A binder for this site on the DUF1036 domain-containing protein from Rhizobium faced a problem of mixed chemistry. The surface was rich in tryptophans, whose broad rings invite nonpolar packing but also carry a hydrogen-bond donor, and polar and charged side chains lay among them.

Target sequence: MPFTITKSIPADERWTRVCDLRQGATYTFKASGKWTDWYIKKSANGYESPWLQPVAKCKIMPDKPWFVLVGAIDKDKATAFVIGESLKSWTAPRDGILYCCANDIPWMYWNNRGAVELTCTEL

Starting minibinder, 69 residues in three helices and their loops: QDLTAEELAEIAREFFPDYIKLLEKMLKNLKPEEDGPTAEGVEEQIRVYKKFKSMSDKELIDYLKKKLQ

Folding the sequences together gives this model.
Amino acid sequence: MPFTITKSIPADERWTRVCDLRQGATYTFKASGKWTDWYIKKSANGYESPWLQPVAKCKIMPDKPWFVLVGAIDKDKATAFVIGESLKSWTAPRDGILYCCANDIPWMYWNNRGAVELTCTEL
Amino acid sequence: QDLTAEELAEIAREFFPDYIKLLEKMLKNLKPEEDGPTAEGVEEQIRVYKKFKSMSDKELIDYLKKKLQ
């Protein structure tokens, strides 16, 4: 059955549970608001930082922007995908639980503040 | 590939001293800006990363294991 859910995704938590996923189902995401990495306030599209390049490999998705909103199935980084401010028509590759967070590294969550509001619609 | 807490700790050990130096230089050159860091904020960053630097390997690995969950 199609559904829509809205969830606050805190910047200071590595994994926030959003919803159940059905393999082969299609989802559309929108994220609004801004969250803060130390003093840097940005949307769910995140930002780039040359200063942090030496530790970029420790991000959930190393080749994606800092603080971009990402999702993953069952907290499995191999399934991670970018949501950003918007992601249309994403097909779940397997059943599981969608978790979301800021694309950050384990020792830098301590100074994150705020949340973005994520709306997930199963089509 | 997923990095283990032990691998993350090794990377963090190399990062902390360089990042602390960067923050100390930032503090010395800080110009108040509306969308920039405050002196108090930079001082807090320095204190926290000095604390991380002072952790034993076991303490740091345990901290990272909690963050990976």

All structures and changes in binding described here were computed, and none was measured at the bench. Each step made substitutions in the reference, meaning the best design up to that point, and was judged against it.

## Step 1

A12G + Q45F + Q69K was predicted to destabilize the complex severely. In helix 1, A12 had rested on the target's W107, which glycine scarcely reached. In helix 2, F45 still lay against the target's W38 and W110 but could not reproduce the glutamine's hydrogen bond to N111. The terminal residue 69 remained peripheral. Either loss may have mattered, as may glycine's tendency to loosen a helix.

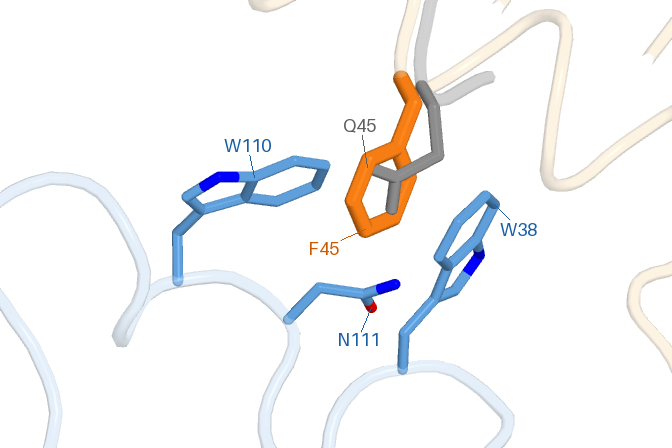
Q45F, with the old side chain in gray, the new one in orange, and target residues W38, W110 and N111 in blue. Each close-up shows one of several predicted models, with close polar atoms joined by dashes; the text goes by what most predictions agree on, which may be fewer bonds.

## Step 2

L3I + F15Y was expected to hurt badly. The binder's loop residue L3 had packed against the target's C58, which isoleucine only grazed. In helix 1, Y15 retained the target's V55, W107 and M108 as neighbours but lost L52. The hydrogen bond from binder Y49 to target W110 also disappeared, so two conservative substitutions altered contacts well beyond their own positions.

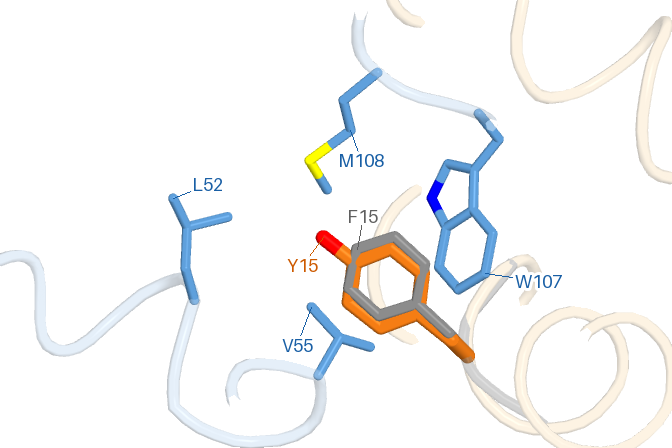
F15Y beside target residues L52, V55, W107 and M108.

## Step 3

The combination L22R + P37G + Y49N was predicted to be highly damaging. Y49, in helix 2, had covered the target's W107 and W110 and hydrogen-bonded to the latter, whereas the short asparagine hardly met W110. In the binder's loop, G37 traded proline's packing against target W38 and Y39 for a backbone hydrogen bond with Y39. R22, in helix 1, stayed on the target's W51. Lost ring packing at positions 37 and 49 was a plausible cause.

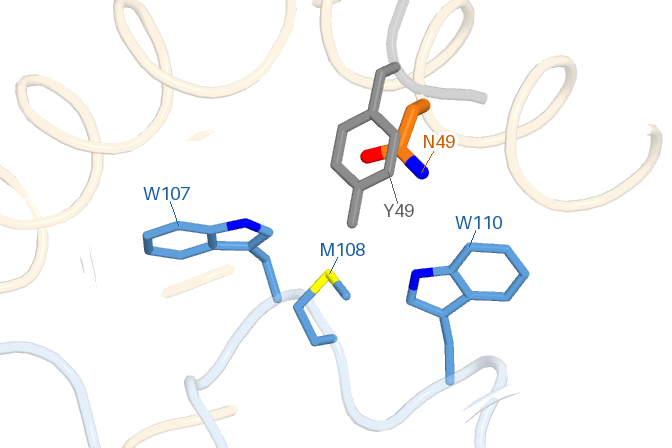
Y49N with target residues W107, M108 and W110.

## Step 4

With L22Y + G41I + Q45R, the design was expected to be a weaker binder. Y22 maintained contact with the target's W51, and I41 added packing from helix 2 onto its W38. R45, however, kept only W38, giving up W110 and the hydrogen bond to N111. Two enlarged side chains a helical turn apart may have crowded each other.

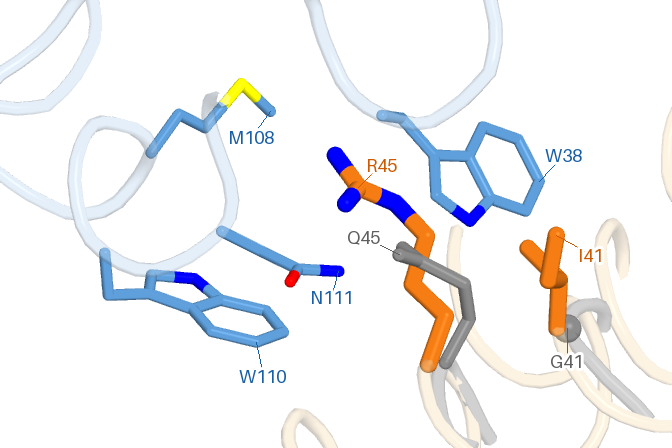
Q45R and G41I near target residues W38, M108, W110 and N111.

## Step 5

D2Y + L68F was predicted to be harmful. Near the binder's amino terminus, D2 had leaned on the target's K77, and tyrosine added hydrogen bonds to D76 and to the backbone of K77 and A78. In helix 3, F68 settled against the target's K77 and P106, where leucine had made only glancing contact with the site. These apparent gains did not explain the result.

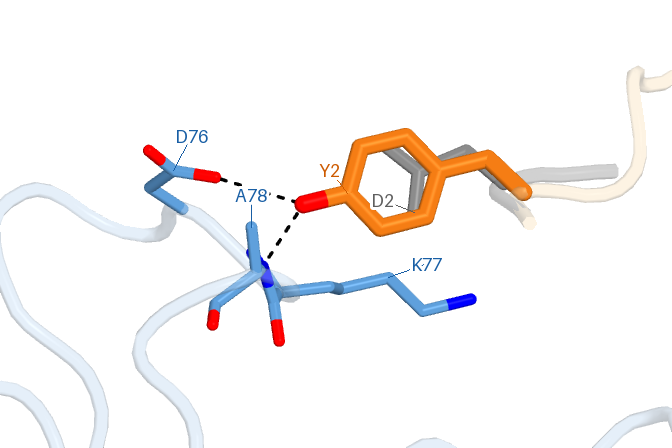
D2Y alongside target residues D76, K77 and A78.

## Step 6

E44K + L64M was predicted to be tolerated, with no clear gain. In helix 3, methionine took over leucine's contact with the target's W107, as might suit a nonpolar residue of similar size. In helix 2, K44 largely withdrew from the target's W110, suggesting that the glutamate's contact there contributed little. The starting design remained the reference.

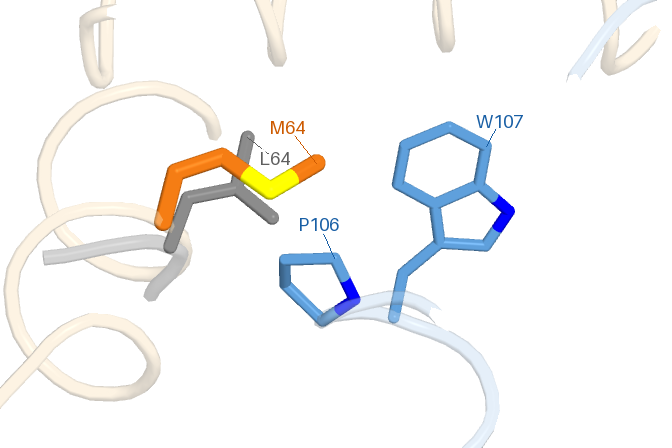
L64M next to target residues P106 and W107.

## Step 7

F15W + Q45E + K67V was predicted to stabilize the complex. E45 preserved the glutamine's packing and its hydrogen bond to the target's N111, and added another to W38. A carboxylate accepts hydrogen bonds through both oxygens, which could suit a site offering both an indole and an amide as donors.

The binder's new W15 lay on target V55, W107 and M108, though no longer on L52, and V67 in helix 3 kept lysine's contact with target P106. Binder Y49 also gained a hydrogen bond to the backbone of target W107. The contributions could not be separated, and all three substitutions entered the reference.

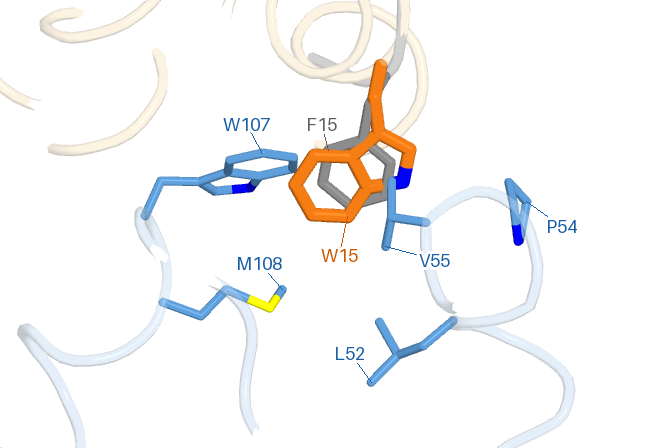
F15W among target residues L52, P54, V55, W107 and M108.

## Step 8

E44D + E45Q + Y63F was predicted to be harmless but was not adopted. Residue 44 stayed marginal, and F63 in helix 3 met the target's W107 as tyrosine had. Q45 lost the hydrogen bond to target W38 while keeping that to N111, and binder Y49 lost its hold on W107. The neutral result cautioned against crediting the previous gain to the W38 bond alone.

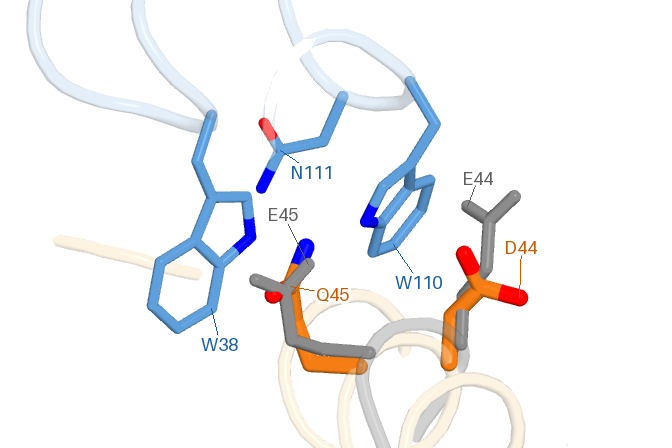
E45Q and E44D with target residues W38, W110 and N111.

## Step 9

The pair L22R + L68E was predicted to be advantageous. L68 had merely brushed the target's R14, W15 and P106. Glutamate instead formed salt bridges with target R14 and K77 and a hydrogen bond to target W15, a natural match for a basic patch. R22 lay against the target's W51, whereas leucine had no consistent contact in the reference, and arginine often associates well with aromatic rings. Either substitution could have contributed, and both were carried forward.

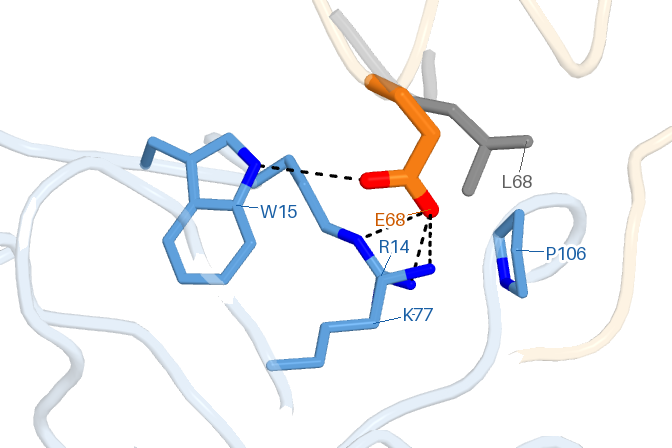
L68E facing target residues R14, W15, K77 and P106.

## Step 10

Y19F + F52P was predicted to destabilize the complex greatly. In the reference, Y19 of helix 1 had skimmed the target's W38, and F52 of helix 2 had rested on its W110. The variant could not be placed reliably, so its contacts were unknown. Proline lacks a backbone NH and may have disrupted helix 2.

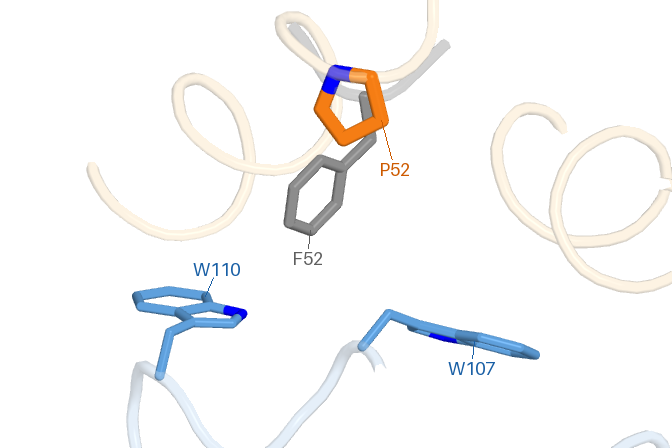
F52P with target residues W107 and W110.

## Step 11

F16Y + Y19P was expected to give a much weaker binder. F16 had packed from helix 1 against the target's W107, but no dependable arrangement of the new complex emerged. Since Y19 had little direct contact to lose, distortion of the helix by proline was a reasonable suspicion, although the added hydroxyl at position 16 could not be excluded.

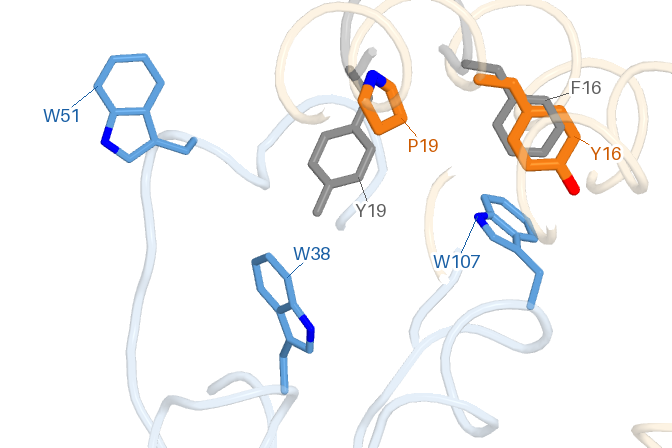
F16Y and Y19P with target residues W38, W51 and W107.

## Step 12

L3I + E45Y was expected to hurt. Isoleucine again loosened the contact with the target's C58. Y45 lay against target W38, W110 and N111 but made neither of the glutamate's hydrogen bonds, and binder E68 lost its bond to target W15. As in step 1, an aromatic ring at position 45 supplied packing without the polar pairing.

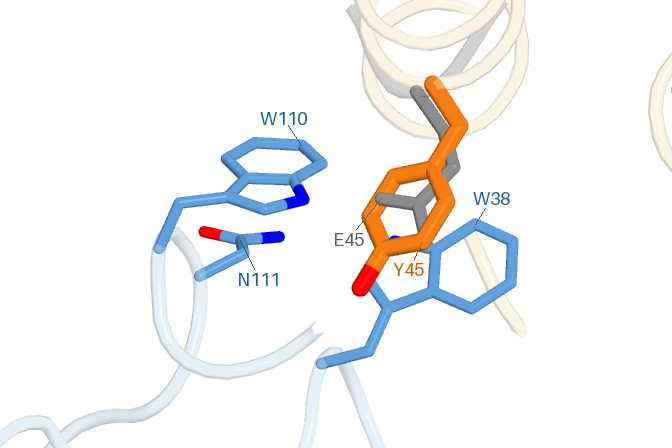
E45Y beside target residues W38, W110 and N111.

## Step 13

R22N + Y49F was predicted to be tolerated, and the reference stayed unchanged. N22 still met the target's W51. F49 surrendered the hydrogen bonds to target W110 and the W107 backbone, but its ring packed among W107, M108 and W110. This suggested that the ring mattered more than the hydroxyl, and that position 22 did not require a positive charge.

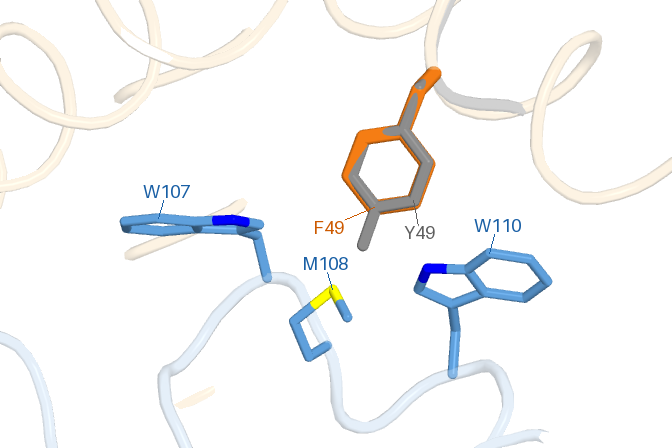
Y49F among target residues W107, M108 and W110.

## Step 14

E45V + V67I + E68L was predicted to be very harmful. V45 touched the target's W38 and W110 but could not hydrogen-bond, and L68 forfeited the salt bridges to target R14 and K77 along with the bond to target W15. I67 kept valine's contacts with R14 and P106. The loss of polar pairing at two separate sites was the likeliest explanation.

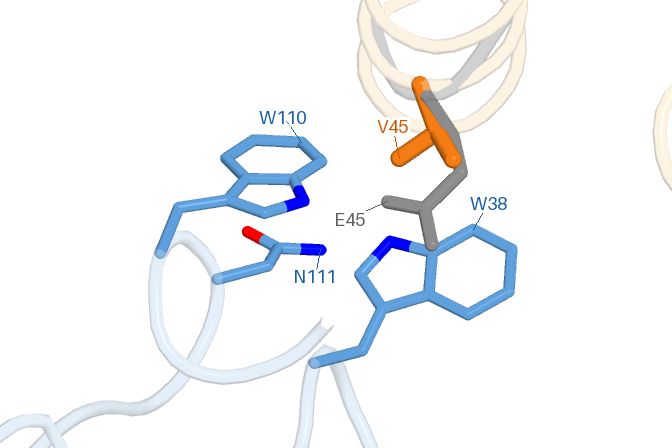
E45V near target residues W38, W110 and N111.

## Step 15

F16M + R22M + Y49N was predicted to destabilize the complex. The methionines at positions 16 and 22 preserved contact with the target's W107 and W51, respectively. N49 lost the tyrosine's packing and hydrogen bonds at target W107 and W110. Set beside the tolerated phenylalanine, this again pointed to the ring at position 49, without isolating it.

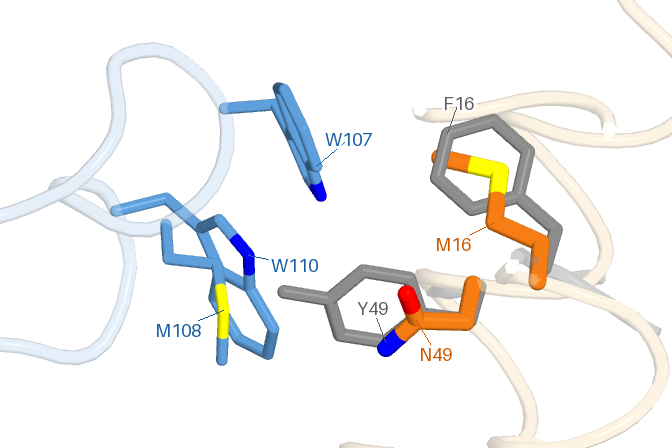
Y49N and F16M with target residues W107, M108 and W110.

## Step 16

D35L + V48M + F52A was predicted to be severely damaging. The binder's loop residue 35 lost only a faint contact with target Y39, and M48 in helix 2 stayed on target W110, as valine had. A52 no longer reached W110, and binder E44 also lost its packing there. Uncovering this tryptophan may have accounted for much of the penalty.

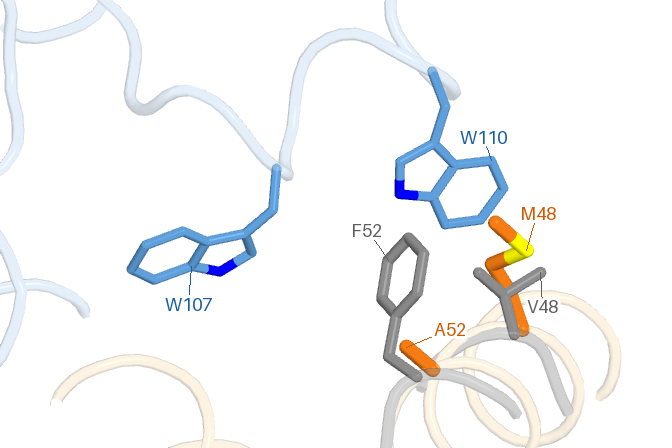
V48M and F52A beside target residues W107 and W110.

## Step 17

The design carrying F16Y + E45Q + F52L was expected to be a weaker binder. Y16 remained on the target's W107, but L52 left W110 and only grazed W107. Q45 packed against target W38 and W110, this time without hydrogen bonds. Because E45Q had been tolerated in step 8, suspicion fell more on the other two substitutions or on the combination.

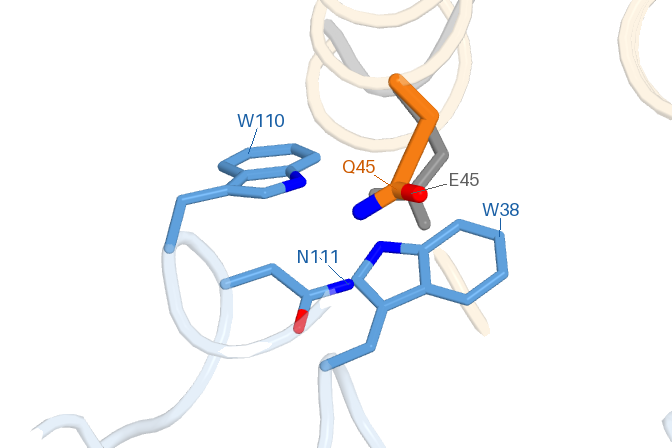
E45Q with target residues W38, W110 and N111.

## The resulting interface

The best design overall was the reference established in step 9, which differed from the start by F15W + L22R + Q45E + K67V + L68E. It was predicted to form a more stable complex, and its interface was modelled with confidence.

Final sequence: QDLTAEELAEIAREWFPDYIKRLEKMLKNLKPEEDGPTAEGVEEEIRVYKKFKSMSDKELIDYLKKVEQ

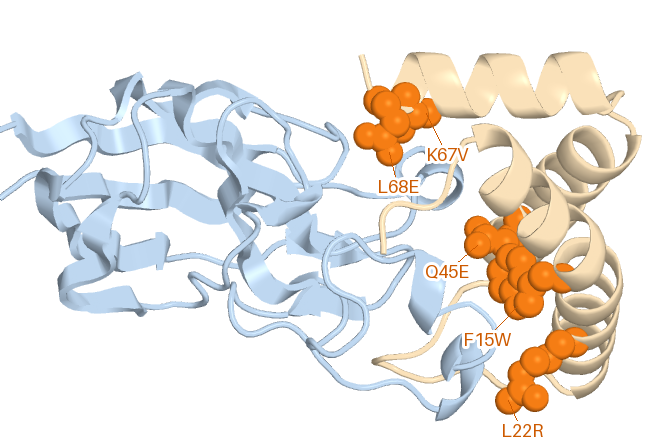
The whole final complex, with the target in pale blue, the binder in pale orange, and the side chains that differ from the start as orange spheres.

The predictions favored a largely nonpolar cover for the target's W107 and W110, supplied by binder A12, W15, F16, V48, Y49, F52, Y63 and L64. Within it, they favored an aromatic ring at position 49, with or without a hydroxyl, and phenylalanine at position 52. They also favored two polar features in the binder: glutamate or glutamine at position 45, able to hydrogen-bond to the target's N111 beside W38, and glutamate at position 68, facing the target's R14 and K77. Binder positions 22 and 44 appeared more permissive, and positions 63 and 64 accepted close analogues.

Designs fared worse when they put proline or glycine into the helices, shrank residue 49 or 52, replaced L3 with isoleucine, or placed an aromatic residue, arginine or valine at position 45. Because substitutions always came in groups, each of these preferences remained an inference. Added contacts alone did not ensure a predicted gain, and the favored designs kept the tryptophans covered while giving the neighbouring donors and positive charges a complementary partner.